Engineer: The target is a GIY-YIG nuclease family protein from Agrobacterium.

Target sequence: MLAANDNIEKSAHAVYVVSDIEGKVTKIGRAYCPSSRLSRIQTGNPYELFLHRVFWVDRGRDAEDLERRSHELAASCGRLMGEWFACNVVQAHTLIVKVLDEMNIDYVAITPSTKGIEA

Starting minibinder: QVPFFFLRIEELTVRGGSGRFVRRPFREIKADADRRVISVVTDDGVEVVVFTSKSLLERISEFFEELA

Backbone model:
Amino acid sequence: MLAANDNIEKSAHAVYVVSDIEGKVTKIGRAYCPSSRLSRIQTGNPYELFLHRVFWVDRGRDAEDLERRSHELAASCGRLMGEWFACNVVQAHTLIVKVLDEMNIDYVAITPSTKGIEA
Amino acid sequence: QVPFFFLRIEELTVRGGSGRFVRRPFREIKADADRRVISVVTDDGVEVVVFTSKSLLERISEFFEELA
Repeated sequence: MLAANDNIEKSAHAVYVVSDIEGKVTKIGRAYCPSSRLSRIQTGNPYELFLHRVFWVDRGRDAEDLERRSHELAASCGRLMGEWFACNVVQAHTLIVKVLDEMNIDYVAITPSTKGIEA
Repeated sequence: QVPFFFLRIEELTVRGGSGRFVRRPFREIKADADRRVISVVTDDGVEVVVFTSKSLLERISEFFEELA
């Protein structure tokens, strides 16, 4: 049996796009559990944040590569602080899919519903 | 009644071992890790995408439950 960290790296991971309801500035990151990651990011932010996009890939190393290459593209929009970029959700989605297509790997891209939408 | 997944997921794109892509609109979605498939029911019919990885579908199935 591989070490616990090795097992997690071989498990599916997500690359996510987080922003507020308006989606004009985005954080692009990776997580084994994007919902838990959002909760931790939220504690440091006074505005309500949402998972605008989630891109599931088969292995943690693929998610790591996807995140790194997506950050390289997103930097053209303007890197703000850490892993926050001056690209909106649609721009972030497009560049992430471009990287996924270049990597030629299986993935599932999900757009969850945001809570700010009226019933 | 629309399945609760439709209420919590606005859009889906899938690329599996077959190279298929499924987009909105859809009526129903299931991730079946044991059979390594994602099944999507649309107005035009049913699409099934086969994956090689059970782990991928296990995580996605858990995520769908979190969104519900």

Analyst: All structures here, and all verdicts on whether binding rises, falls or holds, are computed rather than measured.

Engineer: Binder R15 pairs backbones with target Y107, lies against it and hydrogen-bonds to target N104. What does R15L do?

Analyst: It is predicted to be damaging. Leucine keeps the backbone pairing and rests on target D106, but loses the other contacts. This spot probably suits a long side chain with a polar tip.

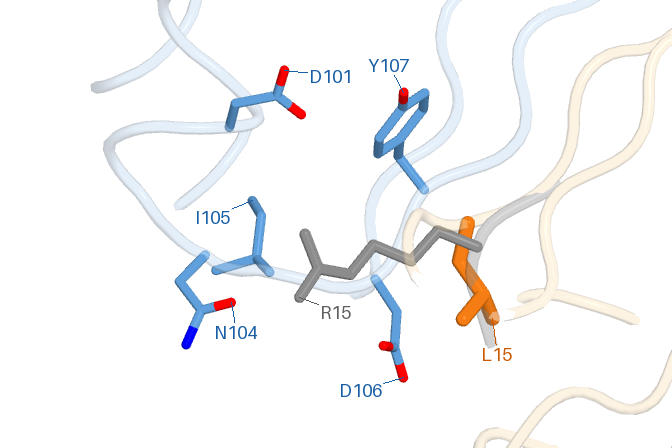
R15L near target N104, D106 and Y107, with the old side chain gray, the new one orange and target residues blue. In every panel, a dashed line is a polar contact in that particular model; the text follows the consensus of the predictions, so the two can differ.

Engineer: What about R23L, in the binder's second strand, where the arginine has no lasting contact with the target?

Analyst: It comes out ahead in the prediction and becomes the reference. Leucine makes no lasting contact either, so the interface doesn't explain the gain.

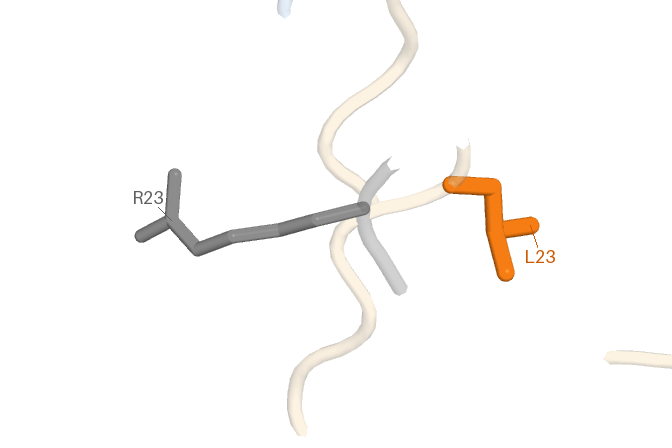
R23L, with no target residue near enough to draw.

Engineer: Next is T13Q+G16S+G17P. Binder T13 pairs backbones with target A109, and both glycines graze target D106.

Analyst: This variant is more likely to bind, by the model, and all three substitutions carry forward. Q13 keeps the pairing and adds a hydrogen bond to target H93, while S16 and P17 remain at the fringe. Binder R15 and R20 gain salt bridges to target D106 and D101, respectively, though binder L12 loses contact with target I110. Glutamine's reach or a stiffer turn could help, but their effects can't be separated.

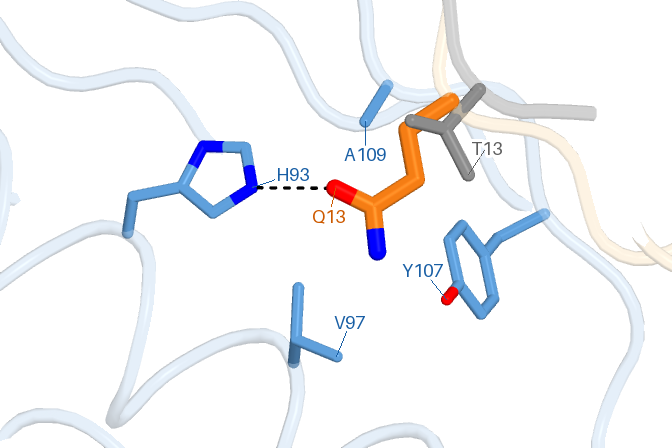
T13Q beside target H93, V97, Y107 and A109.

Engineer: Binder E10 pairs backbones with target T111 and leans on target S113. How does E10S fare?

Analyst: It is predicted to be tolerated, with no real change, so the reference stays. Serine keeps the pairing and trades the S113 contact for another hydrogen bond to the T111 backbone. The main chain seems to do most of the work.

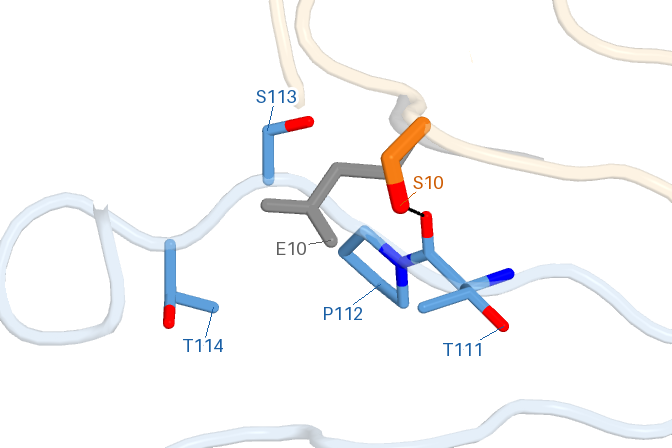
E10S alongside target T111, P112 and S113.

Engineer: And I9A? That loop isoleucine sits against target I110.

Analyst: The variant ranks far lower. Alanine only skims target residues I110 to S113. Binder L12 and I60 now meet I110, but binder F63 leaves it, and binder I38 and F51 leave target V108. Isoleucine likely fills a space that organizes this hydrophobic cluster.

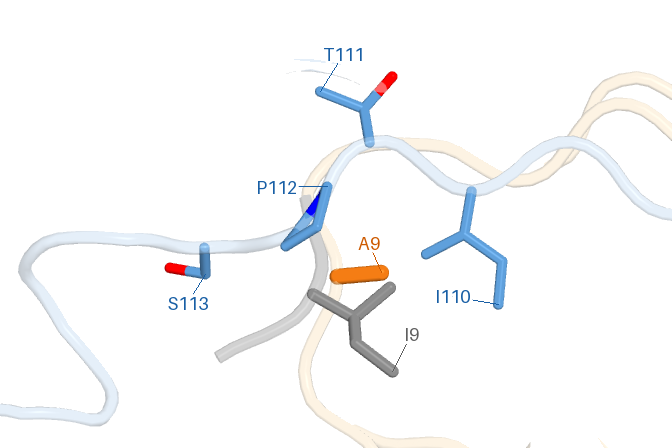
I9A facing target I110, T111, P112 and S113.

Engineer: Consider R20I+R59P+L67V. Binder R20 forms the salt bridge with target D101. In the binder's helix, R59 lies against target A12, Y32 and W56 and hydrogen-bonds to the Y32 backbone, while L67 touches target P112.

Analyst: Together they are predicted to be very harmful. The salt bridge goes, P59 retains only A12 and W56, and V67 gives up P112 and just brushes target S35. Binder Q13 also loses its bond to target H93. Proline may disturb the helix, but no single substitution can be blamed.

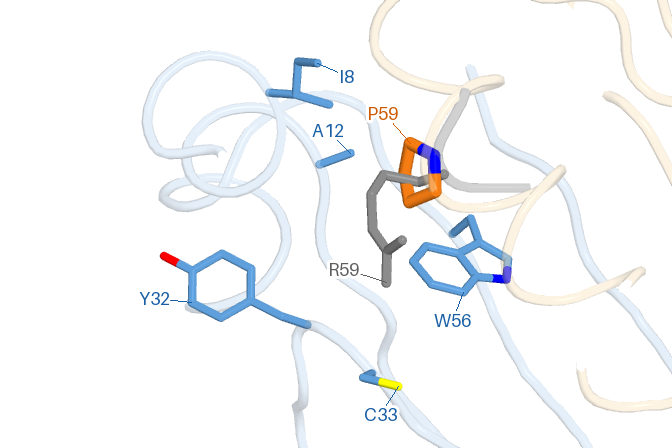
R59P near target A12, Y32 and W56.

Engineer: What of I9L+L12I+R20H? Binder I9 contacts target I110, L12 grazes target V108 to I110, and R20 pairs with target D101.

Analyst: This falls far behind in the prediction. L9 loses its firm contact with I110, I12 stays marginal, and H20 gives up D101. The binder's Q13 bond to target H93 disappears too. Shape may matter at position 9 as well as hydrophobicity, though this combination can't establish that.

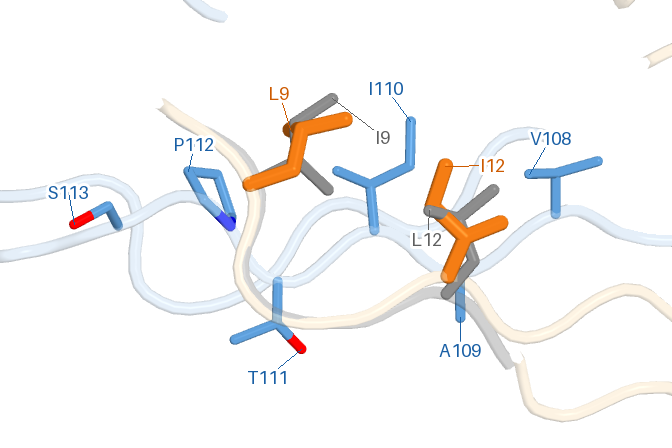
I9L and L12I opposite the target stretch from V108 to S113.

Engineer: What if R20H alone replaces the arginine that reaches target D101?

Analyst: Binding is less likely, by the model. Histidine, shorter and mostly uncharged, only brushes target Y107. Binder R15 switches its salt bridge from target D106 to D101, so one arginine apparently cannot cover both acids. The drop is smaller than with I9L and L12I included, suggesting that pair adds a cost.

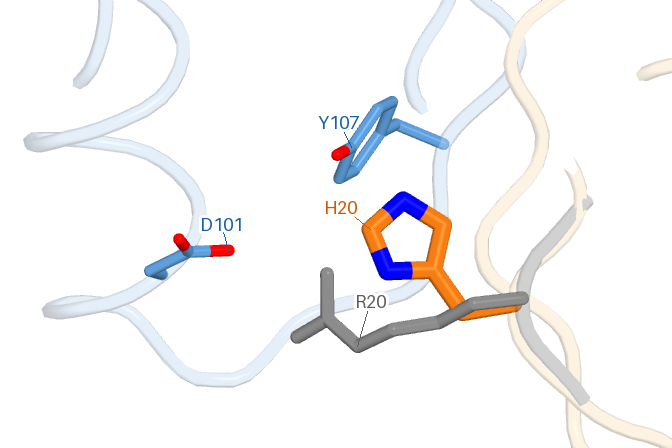
R20H with target D101 and Y107.

Engineer: Binder S53, just before the helix, hydrogen-bonds to target D58. How about S53A?

Analyst: It ranks lower. Alanine has no hydroxyl to offer, and although binder S55 and the L56 backbone pick up bonds to D58, binder F51 loses contact with target V108. The serine probably helps position the start of the helix.

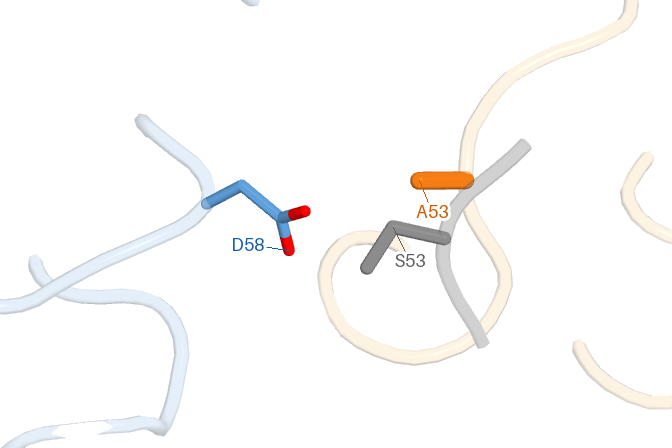
S53A next to target D58.

Engineer: What happens with R59I? The arginine spans target A12, Y32 and W56 and bonds to the Y32 backbone.

Analyst: It is predicted to be severely damaging. The model cannot place this binder reliably, so there are no new contacts to read. Isoleucine is shorter, branched and unable to donate a side-chain hydrogen bond, any of which might matter.

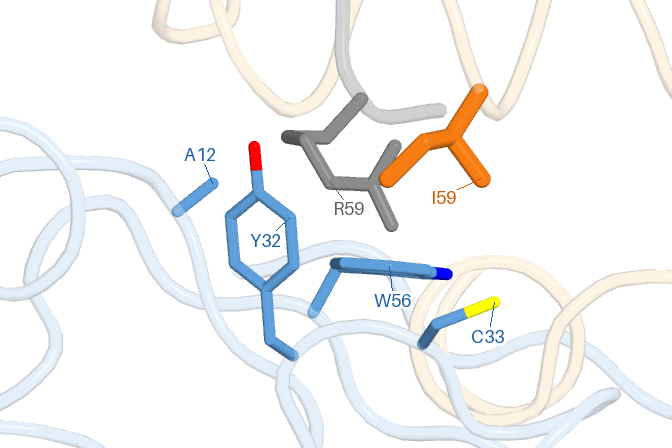
R59I near target A12, Y32 and W56, with the variant laid onto the earlier design's pose.

Engineer: Take R59K+I60F+E66Q. Besides R59's contacts with target A12, Y32 and W56, binder I60 rests on target W56 and V108, and E66 hydrogen-bonds to target S35.

Analyst: The set ranks far lower, again without a trustworthy binding position. Phenylalanine might crowd the hydrophobic surface, but the cause could lie with any of the three.

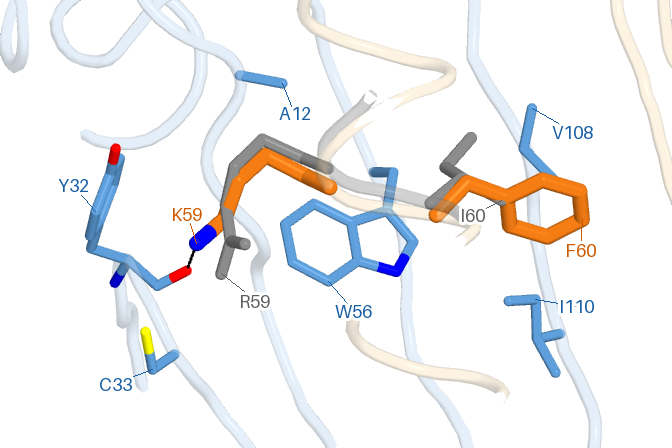
R59K and I60F among target Y32, W56, V108 and I110.

Engineer: And E11V+R20H+R59K? Binder E11 pairs backbones with target T111, R20 holds target D101, and R59 lies across target A12, Y32 and W56.

Analyst: It comes out behind in the prediction. V11 keeps the pairing and adds side-chain contact with T111. K59 reproduces the arginine's contacts, including the bond to Y32, suggesting that a long, positive side chain fits there. H20 loses D101, and since R20H ranks lower by itself, it may account for the drop.

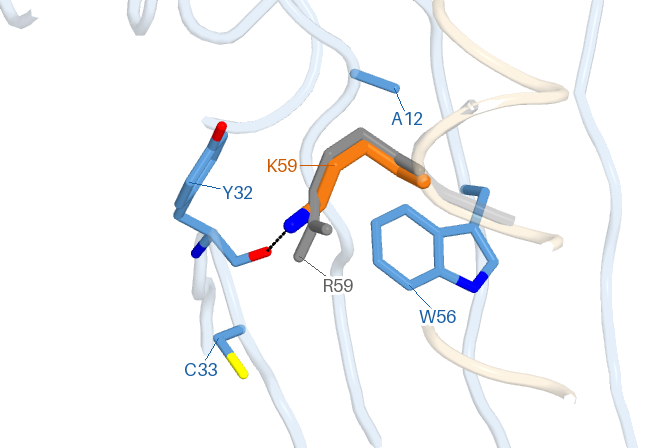
R59K beside target A12, Y32 and W56.

Engineer: Binder R8 makes a backbone hydrogen bond with target S113. What does R8S change?

Analyst: It is predicted to be harmless but no better, and isn't adopted. Serine keeps the same bond, so the arginine side chain appears dispensable.

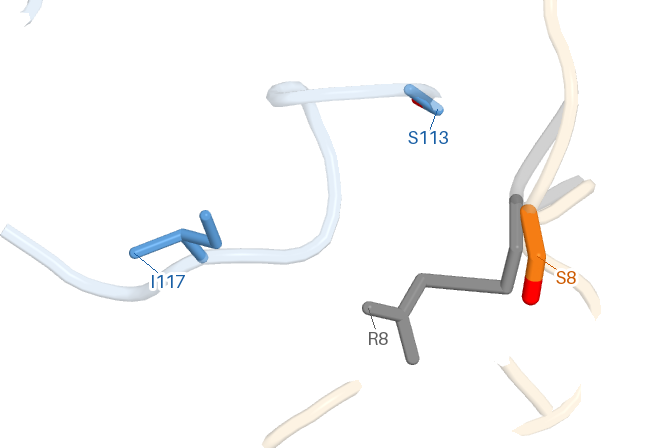
R8S near target S113 and I117.

Engineer: How does Q13Y do? The glutamine bonds to target H93 and pairs backbones with target A109.

Analyst: The variant is less likely to bind, by the model. Tyrosine preserves the pairing and lies against target Y107, but the H93 bond is gone, as is binder I38's contact with target V108. Aromatic contact seems a poor trade for that polar link.

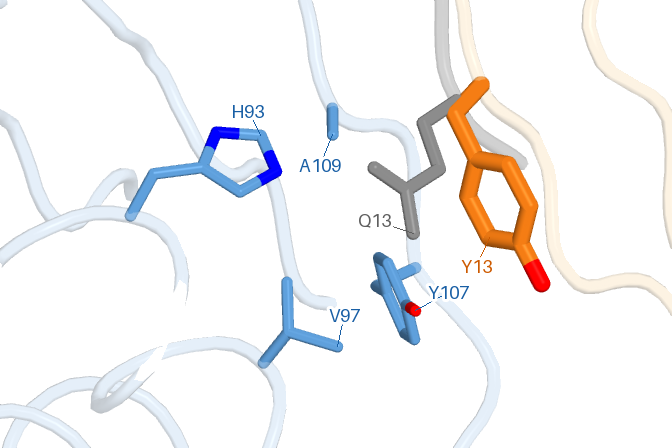
Q13Y among target H93, V97, Y107 and A109.

Engineer: Now I9S+E11D+Q13S. Binder I9 touches target I110, E11 pairs with target T111, and Q13 engages target A109 and H93.

Analyst: The prediction puts it far behind, with no dependable placement on the target. Losing hydrophobic bulk at position 9 would fit the I9A result, but aspartate's poor strand propensity or serine's short reach at position 13 could contribute.

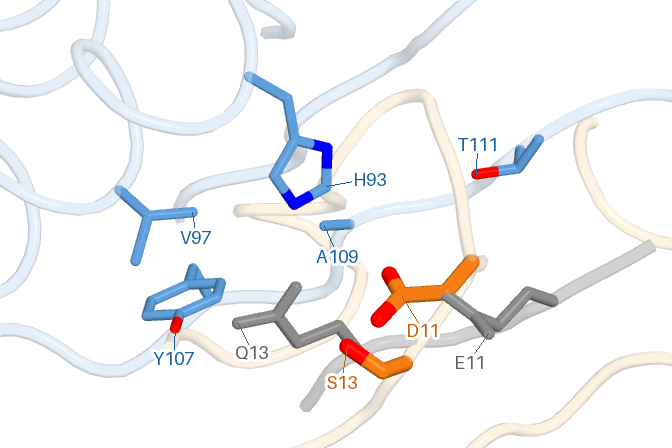
Q13S and E11D near target H93, A109 and T111, with the variant laid onto the earlier design's pose.

Engineer: What about R8V, at the residue whose backbone bonds to target S113?

Analyst: It is predicted to be advantageous and joins the reference. The backbone bond remains and nothing new appears, so contacts don't explain the gain. Since serine makes no difference, removing the charge seems insufficient; valine's preference for an extended backbone may help.

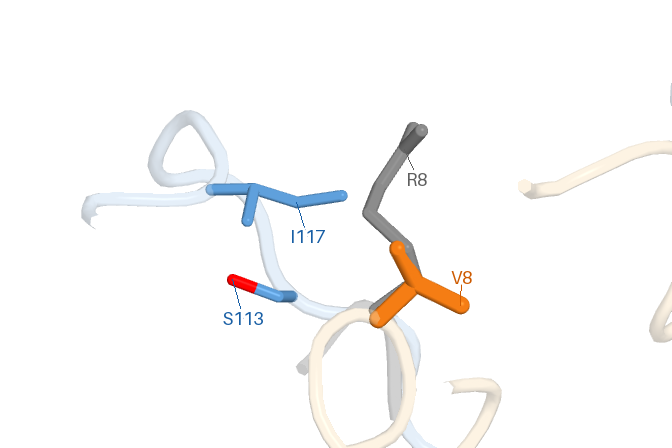
R8V near target S113 and I117.

Engineer: Binder T52 sits in the loop before the helix, without a persistent target contact. What does T52I do?

Analyst: It ranks far lower. Isoleucine doesn't engage the target either, yet binder R15 leaves target I105 and D106 for D101. The effect is probably indirect, perhaps through the binder's fold, and the contacts don't account for its size.

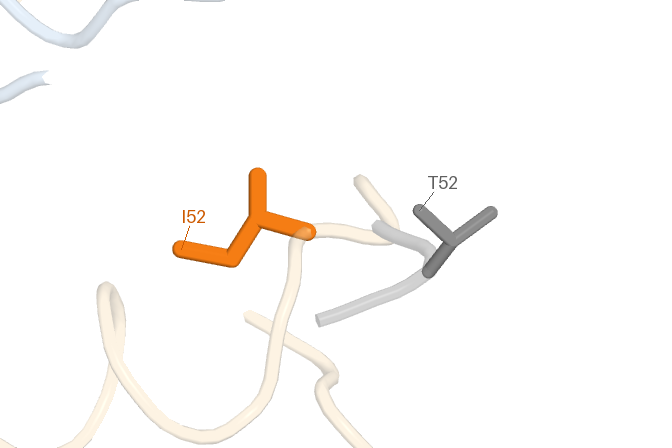
T52I, with the old binder laid onto the new pose and no target residue near enough to draw.

Engineer: And L7N, where the binder's leucine rests against target I117?

Analyst: It is predicted to be very harmful. The binder shifts, and N7 lies against target W56 instead. Binder P17 loses contact with target D106, and binder F51 with target V108. The leucine may be a hydrophobic anchor that a polar amide cannot replace.

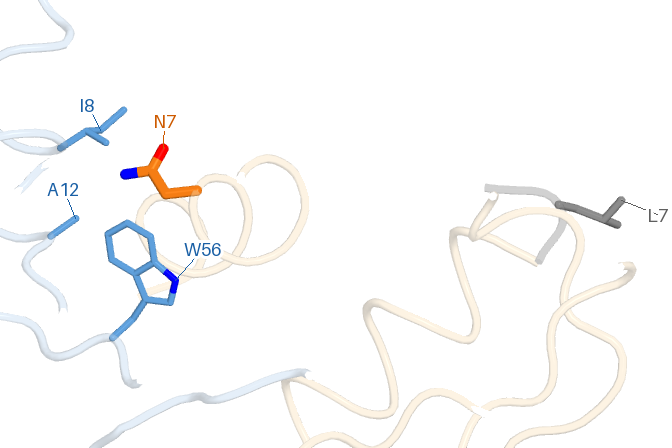
L7N near target I8, A12 and W56, with the old binder laid onto the new pose.

Engineer: Which design is best overall?

Analyst: The one carrying R8V+T13Q+G16S+G17P+R23L. It ranks far above the start, with a confidently predicted interface.

Final sequence: QVPFFFLVIEELQVRSPSGRFVLRPFREIKADADRRVISVVTDDGVEVVVFTSKSLLERISEFFEELA

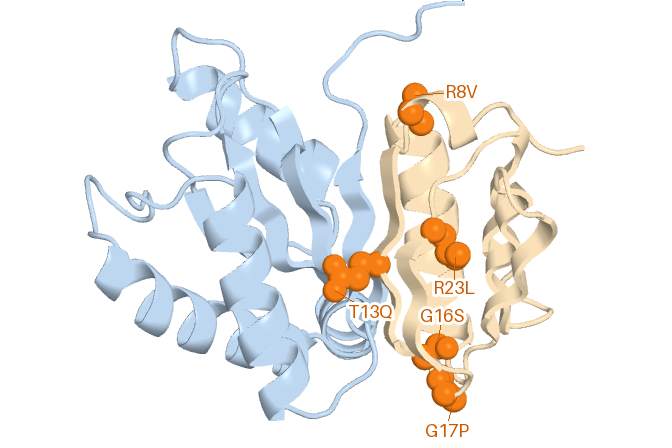
The final complex, with the target pale blue, the binder pale orange and side chains that differ from the start as orange spheres.

Engineer: So what does this target want from a binder?

Analyst: The predictions favor a binder strand that pairs backbones with target Y107, A109 and T111, continuing to S113. Side chains have some freedom here: binder position 10 accepts serine, and position 8 does best with valine among those tried.

They also favor hydrophobic cover, with binder I9 on target I110 and binder L7 on target I117. In the helix, binder L56, I60, F63 and F64 cover the surface around target W56, V108 and I110, though none is tested alone.

Around that core, the model prefers polar side chains of suitable reach: binder Q13 for target H93, arginines at 15 and 20 for target D106 and D101, and serine at 53 for target D58. Position 59 appears to need a long donor that crosses target W56 and reaches the Y32 backbone.

The predictions argue against shrinking binder I9, making L7 polar, putting isoleucine at 59 or giving up those polar links. Positions away from the target need care too, since leucine is favored at binder position 23 while isoleucine in place of T52 is strongly disfavored.